Engineer: Our target is a bacterial glutathione peroxidase.

Target sequence: MSIYEIIVQKQDGTDQSMSDFQGQVLLVVNTAPGCGLAPQYKELQELYDIYKDKGFVVLDFPCNQFLNQAPGSDEEINQTCSLTYGTSFPRFAKIEVNGAGASPLYRYLKKEKSTLLGGRIEWNFTKFLVDRQGRVVKRYLPTTSPLKLKEDIELYLEK

Starting nanobody, residues numbered sequentially: QVQLVESGGGSVQPGGSLRLSCVVSGYTFIKLSTGWFRQVPGKGLEWVSGIYTIDSDTYYADSVKGRFTISQDNAKNTVYLQMNSLKPEDTAMYYCAALFLDERRAEMYEYWGKGTQVTVSS

Analyst: All structures and outcomes discussed here come from computation; no binding has been measured.

Engineer: Trial 1 makes two substitutions in the binder's CDR1, I30S and L32Q. What do the old residues touch, and how does the pair fare?

Analyst: I30 packs against target residues L67 and W123, and L32 also rests on W123. With both replaced, the design is less likely to bind, by the model, so the starting design remains the incumbent. The variant's binding pose is too uncertain to read new contacts from. A likely reason is polarity: S and Q offer less greasy surface to L67 and W123.

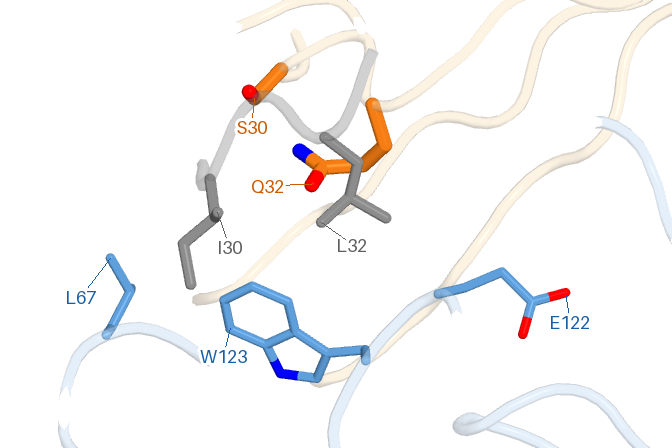
Close-up of I30S and L32Q, with the old side chains in gray, the new ones in orange and target residues L67, E122 and W123 in blue. The close-ups each come from a single predicted structure, whose polar contacts are dashed; some don't hold up in repeat predictions, and the text doesn't count them.

Engineer: Trial 2 pairs D55G in CDR2 with L101F in CDR3. What is at stake there?

Analyst: D55 forms a salt bridge with the target's R120, while L101 packs on W123. Predicted affinity is lower for the double variant, and neither substitution is kept. Its modelled pose can't be trusted in detail. G55 has no charge to offer R120, which probably hurts, though the trial can't separate that from the effect of F101.

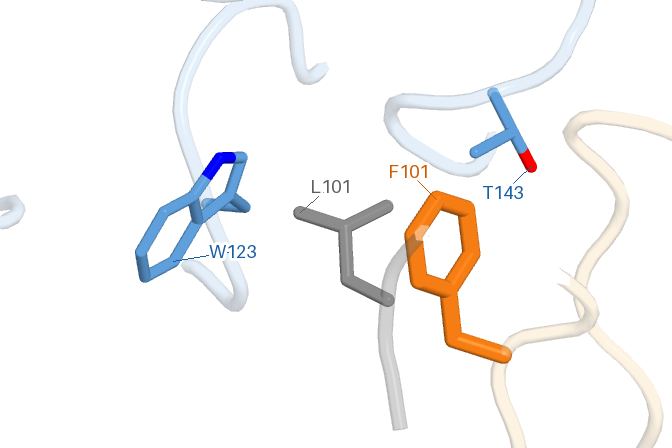
Close-up of L101F, with target residues W123 and T143.

Engineer: Trial 3 stays in CDR2 with D55Q and D57Y. Do both positions face the same target residue?

Analyst: Yes, both aspartates make salt bridges with R120. The variant underperforms the incumbent in silico, so both aspartates stay. No dependable set of new contacts emerges. Q and Y are both uncharged, so the plausible cost is the loss of two negative partners for one arginine.

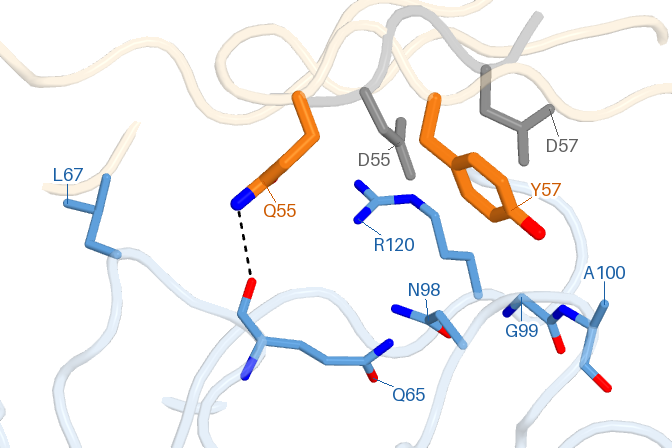
Close-up of D55Q and D57Y, with target residues Q65, L67, N98, G99, A100 and R120.

Engineer: Trial 4 tries I54W and Y59V, one side chain growing and the other shrinking. What did they do before?

Analyst: I54 packs on W123, and Y59 lies against L117 and G118. The new pair is predicted to bind more weakly, and the incumbent is unchanged. The prediction doesn't settle on a pose, so the contacts can't say which substitution matters more. W54 may be too bulky for its spot, or V59 may cover too little of the target.

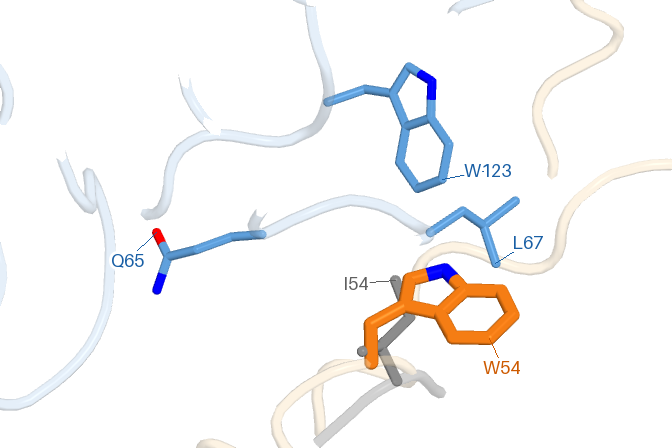
Close-up of I54W, with target residues Q65, L67 and W123.

Engineer: Trial 5 returns to CDR1 with L32W and adds A106M in CDR3. What are their starting contacts?

Analyst: L32 sits on W123. A106 makes only slight contact with L37 and T143. By the model, this version is much less likely to bind, and it is set aside. Where the new side chains end up is unclear. Both are larger than the ones they replace, so crowding is a reasonable guess, but it can't be assigned to one position.

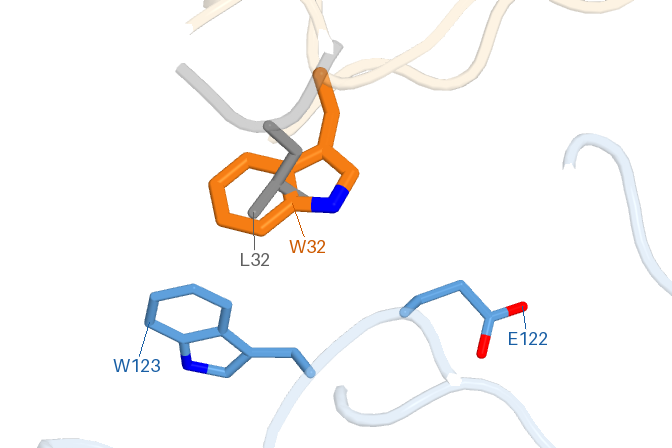
Close-up of L32W, with target residues E122 and W123.

Engineer: Trial 6 combines Y52F in CDR2 with Y109K in CDR3. The first removes only a hydroxyl. What does each tyrosine touch?

Analyst: Y52 packs on L117 and R120; Y109 has no lasting contact with the target. Predicted affinity comes out lower, and both tyrosines are retained. The variant's interface isn't resolved well enough to explain this. F52 keeps the ring but loses its polar group, which may matter beside charged residues; the new charge at K109 could equally contribute.

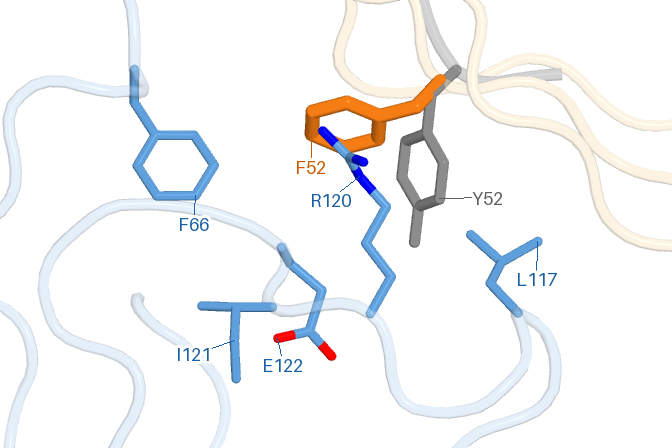
Close-up of Y52F, with target residues F66, L117, R120, I121 and E122.

Engineer: Trial 7 introduces L32R and D57F. What do they replace?

Analyst: L32 provides greasy contact with W123, and D57 provides a salt bridge to R120. The variant falls far behind the incumbent in silico and isn't carried forward. Again, the new contacts can't be read with confidence. F57 can't pair with R120's charge, and R32 swaps an oily side chain for a charged one, so either change could be costly.

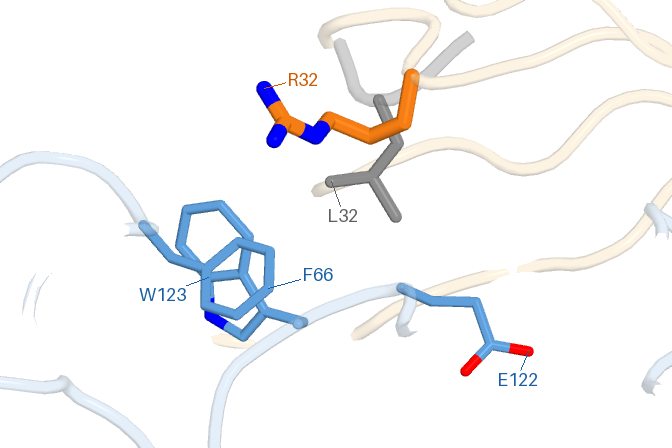
Close-up of L32R, with target residues F66, E122 and W123.

Engineer: Trial 8 makes two changes among aliphatic residues, I54L and L101I. What do the originals contact?

Analyst: Both pack on W123. The double variant is predicted to bind much more tightly and becomes the incumbent, carrying L54 and I101 forward. L54 now reaches L67 as well as W123, and I101 touches T143 as well as W123. The likely gain is broader nonpolar contact from side chains of similar size, though the two contributions aren't separated.

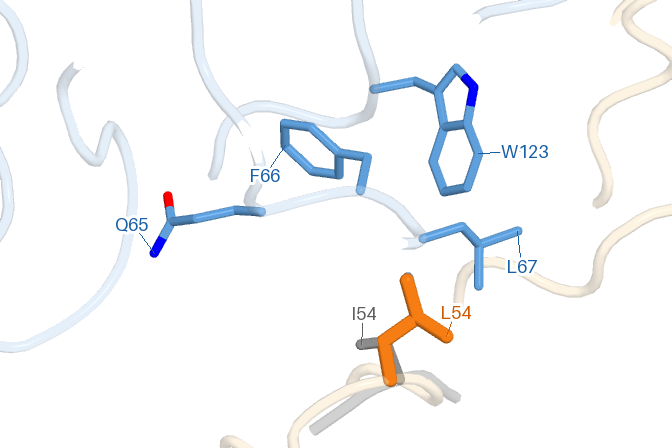
Close-up of I54L, with target residues Q65, F66, L67 and W123.

Engineer: Trial 9 puts glutamine at two positions of that incumbent: L32Q and Y59Q. What are the old contacts now?

Analyst: L32 still packs on W123, and Y59 covers L117, G118 and R120. The outcome is a large drop in predicted affinity, so L32 and Y59 stay. Q32 gains a hydrogen bond to the backbone of E122, but Q59 only grazes its three former partners, and I101 loses its contact with T143. One new hydrogen bond apparently doesn't repay the lost packing.

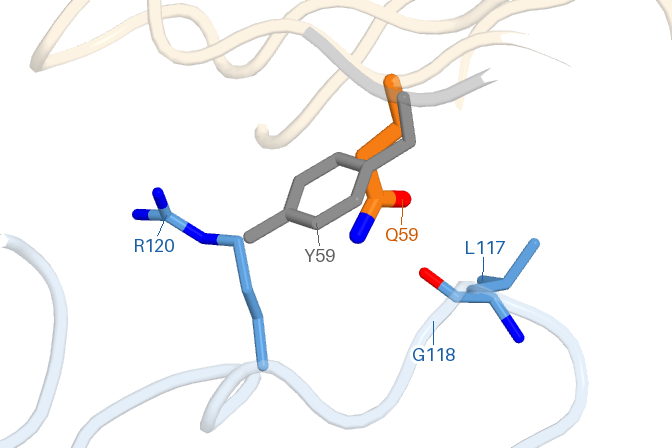
Close-up of Y59Q, with target residues L117, G118 and R120.

Engineer: Trial 10 brings in two arginines, G50R in CDR2 and L99R in CDR3. Do those positions touch the target beforehand?

Analyst: Hardly. G50 makes faint contact with L117, and L99 has no steady contact. The variant outperforms the incumbent in silico and replaces it, so R50 and R99 are carried forward. R50 packs on L117, and R99 forms a salt bridge with E122, while Y59 gives up its contact with G118. Opposite charges at R99 and E122 offer a plausible reason, with R50's added contact perhaps helping too.

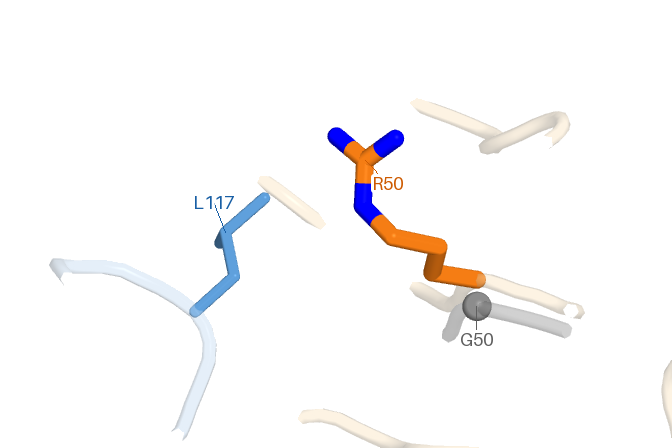
Close-up of G50R, with target residue L117.

Engineer: Trial 11 is a gentle pair in CDR1, I30V and S33T. What do these residues do in the incumbent?

Analyst: I30 packs on L67 and W123; S33 makes no steady contact. This version is predicted to bind more weakly, and neither substitution is kept. V30 touches the same two target residues, and T33 still touches nothing consistently, so the contacts don't explain the decline. V is slightly smaller than I, but that is only a possible factor.

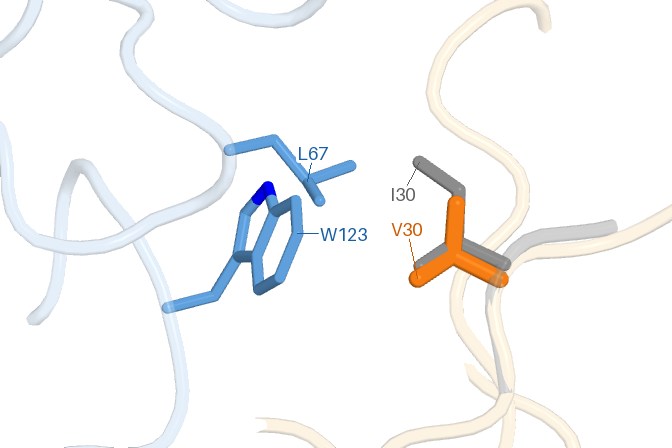
Close-up of I30V, with target residues L67 and W123.

Engineer: Trial 12 tests D55W alongside E107H. What would be given up?

Analyst: D55 holds its salt bridge with R120, and E107 lightly touches T143. By the model, the new version is far less likely to bind, so the incumbent keeps both acids. Its pose is unreliable. W55 is large and uncharged, so it can't replace the charge pairing with R120; H107's share of the damage is unknown.

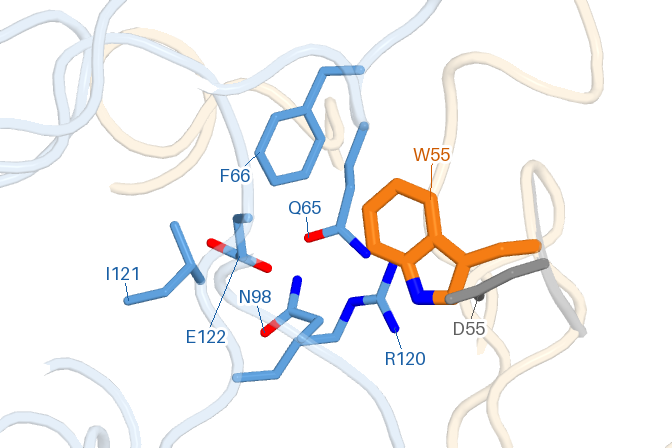
Close-up of D55W, with the variant laid onto the earlier design's pose and target residues Q65, F66, N98, R120, I121 and E122.

Engineer: Trial 13 uses closer relatives, L32I and D55E. What are they replacing?

Analyst: L32 packs on W123, and D55 pairs with R120. Predicted affinity is about level with the incumbent, and neither substitution is adopted. I32 keeps the W123 contact and E55 keeps the salt bridge. D57 gains packing on R120 and M108 gains contact with P142, while E103 loses packing on W123. Preserved oily character and charge fit the near-even result.

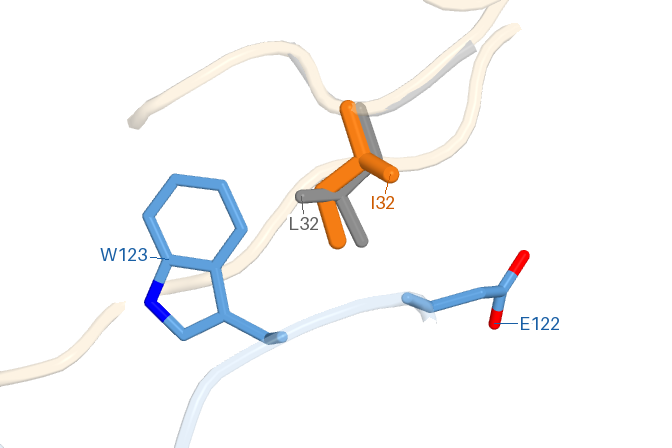
Close-up of L32I, with target residues E122 and W123.

Engineer: Trial 14 revisits L32W, this time with E107Q. What are the contacts going in?

Analyst: L32 lies on W123, and E107 has a marginal contact with T143. The pair underperforms by a wide margin in silico and is dropped. W32 actually packs on both E122 and W123, Q107 remains marginal, and E103 loses packing on W123. More contact at position 32 hasn't helped; the larger ring system may fit poorly, but the listed contacts don't prove it.

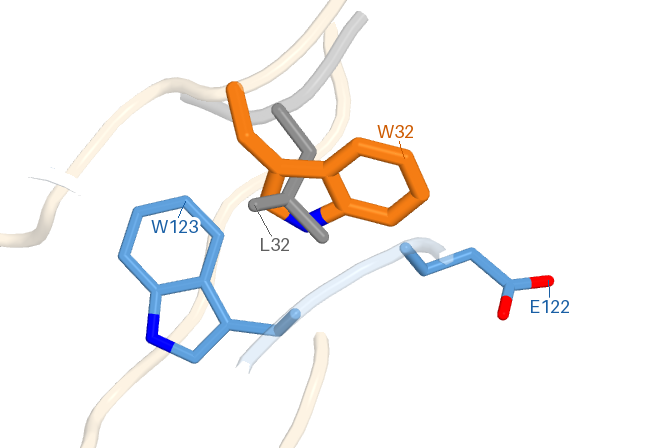
Close-up of L32W, with target residues E122 and W123.

Engineer: Trial 15 adds two negative charges, L32D and Y59E. Which contacts are exposed to that change?

Analyst: L32's packing on W123 and Y59's packing on R120. The variant is predicted to bind far more weakly, leaving the incumbent in place. D32 only brushes E122 and W123, and E59 only brushes L117, G118 and R120. The salt bridge from R99 to E122 disappears, as do I101's contact with T143 and E103's packing on W123. Placing D32 near the like-charged E122 is a probable problem.

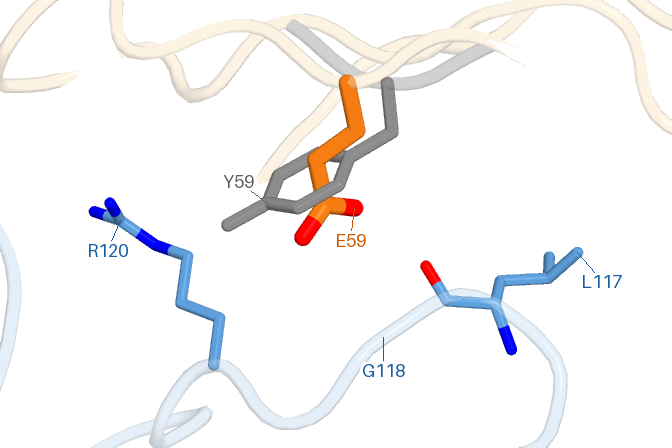
Close-up of Y59E, with target residues L117, G118 and R120.

Engineer: Trial 16 pairs L32I with R99K. What do L32 and R99 contribute at this point?

Analyst: L32 packs on W123, and R99 makes the salt bridge with E122. The new version is more likely to bind, by the model, and takes over as the incumbent with I32 and K99. I32 retains the W123 contact. K99 retains the salt bridge and also packs on E122, although E103 loses packing on W123. Keeping the positive charge while adding contact may explain the gain, but I32's share isn't isolated.

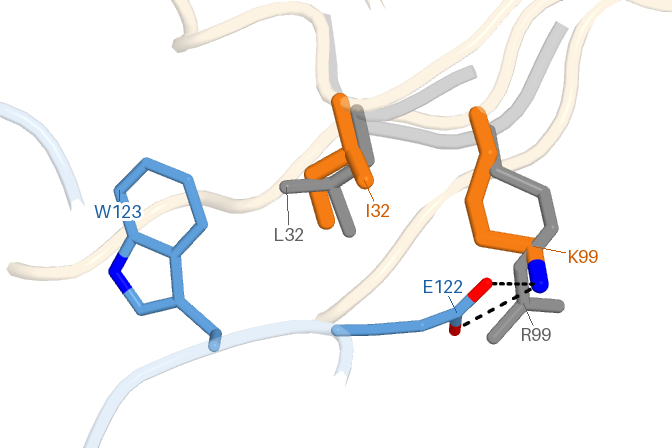
Close-up of L32I and R99K, with target residues E122 and W123.

Engineer: Which design stands at the end?

Analyst: The incumbent from trial 16 is the overall best, with a far higher predicted affinity than the starting design. It carries L32I, G50R, I54L, L99K and L101I.

Final design: QVQLVESGGGSVQPGGSLRLSCVVSGYTFIKISTGWFRQVPGKGLEWVSRIYTLDSDTYYADSVKGRFTISQDNAKNTVYLQMNSLKPEDTAMYYCAAKFIDERRAEMYEYWGKGTQVTVSS

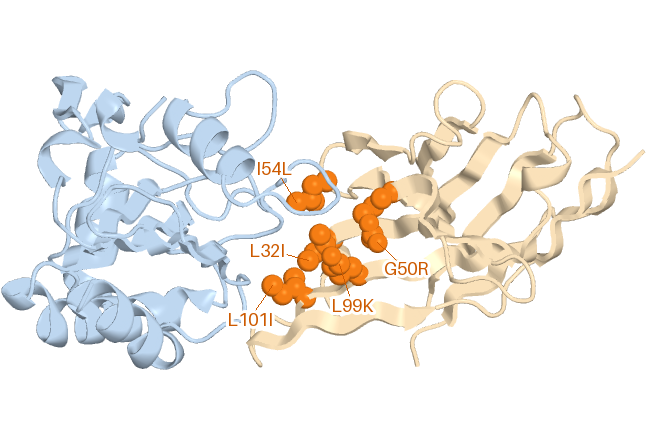
The whole final complex, with the target in pale blue, the binder in pale orange and the side chains that differ from the start as orange spheres.

Engineer: What does this target want from a binder?

Analyst: The predictions favor three kinds of chemistry. Around the target's L67 and W123, they favor medium-sized aliphatic side chains: I at 30, L or I at 32, L at 54 and I at 101. At 32, polar, charged and tryptophan replacements all fare worse, always alongside another substitution.

Next is charge. The target's R120 favors acids at 55 and 57. E appears tolerable at 55, while uncharged replacements at either position accompany losses. Opposite E122, a positive side chain at 99 looks useful, with K in the best design.

Third, Y52 and Y59 cover L117 and R120, and Y52 also hydrogen-bonds to E122 in the final model. Keeping both tyrosines is the safer choice; V, Q and E at 59 all appear in weaker predicted designs. R50 adds contact with L117.

E103 reaches C35, G36, Q69 and W123, and M108 packs on T143, but neither was varied, so their importance is inferred from contacts alone.

What to avoid is losing the acids facing R120, putting a negative charge near E122, or forcing bulk into position 32. Because every trial changed two residues, these remain predicted tendencies, not isolated effects.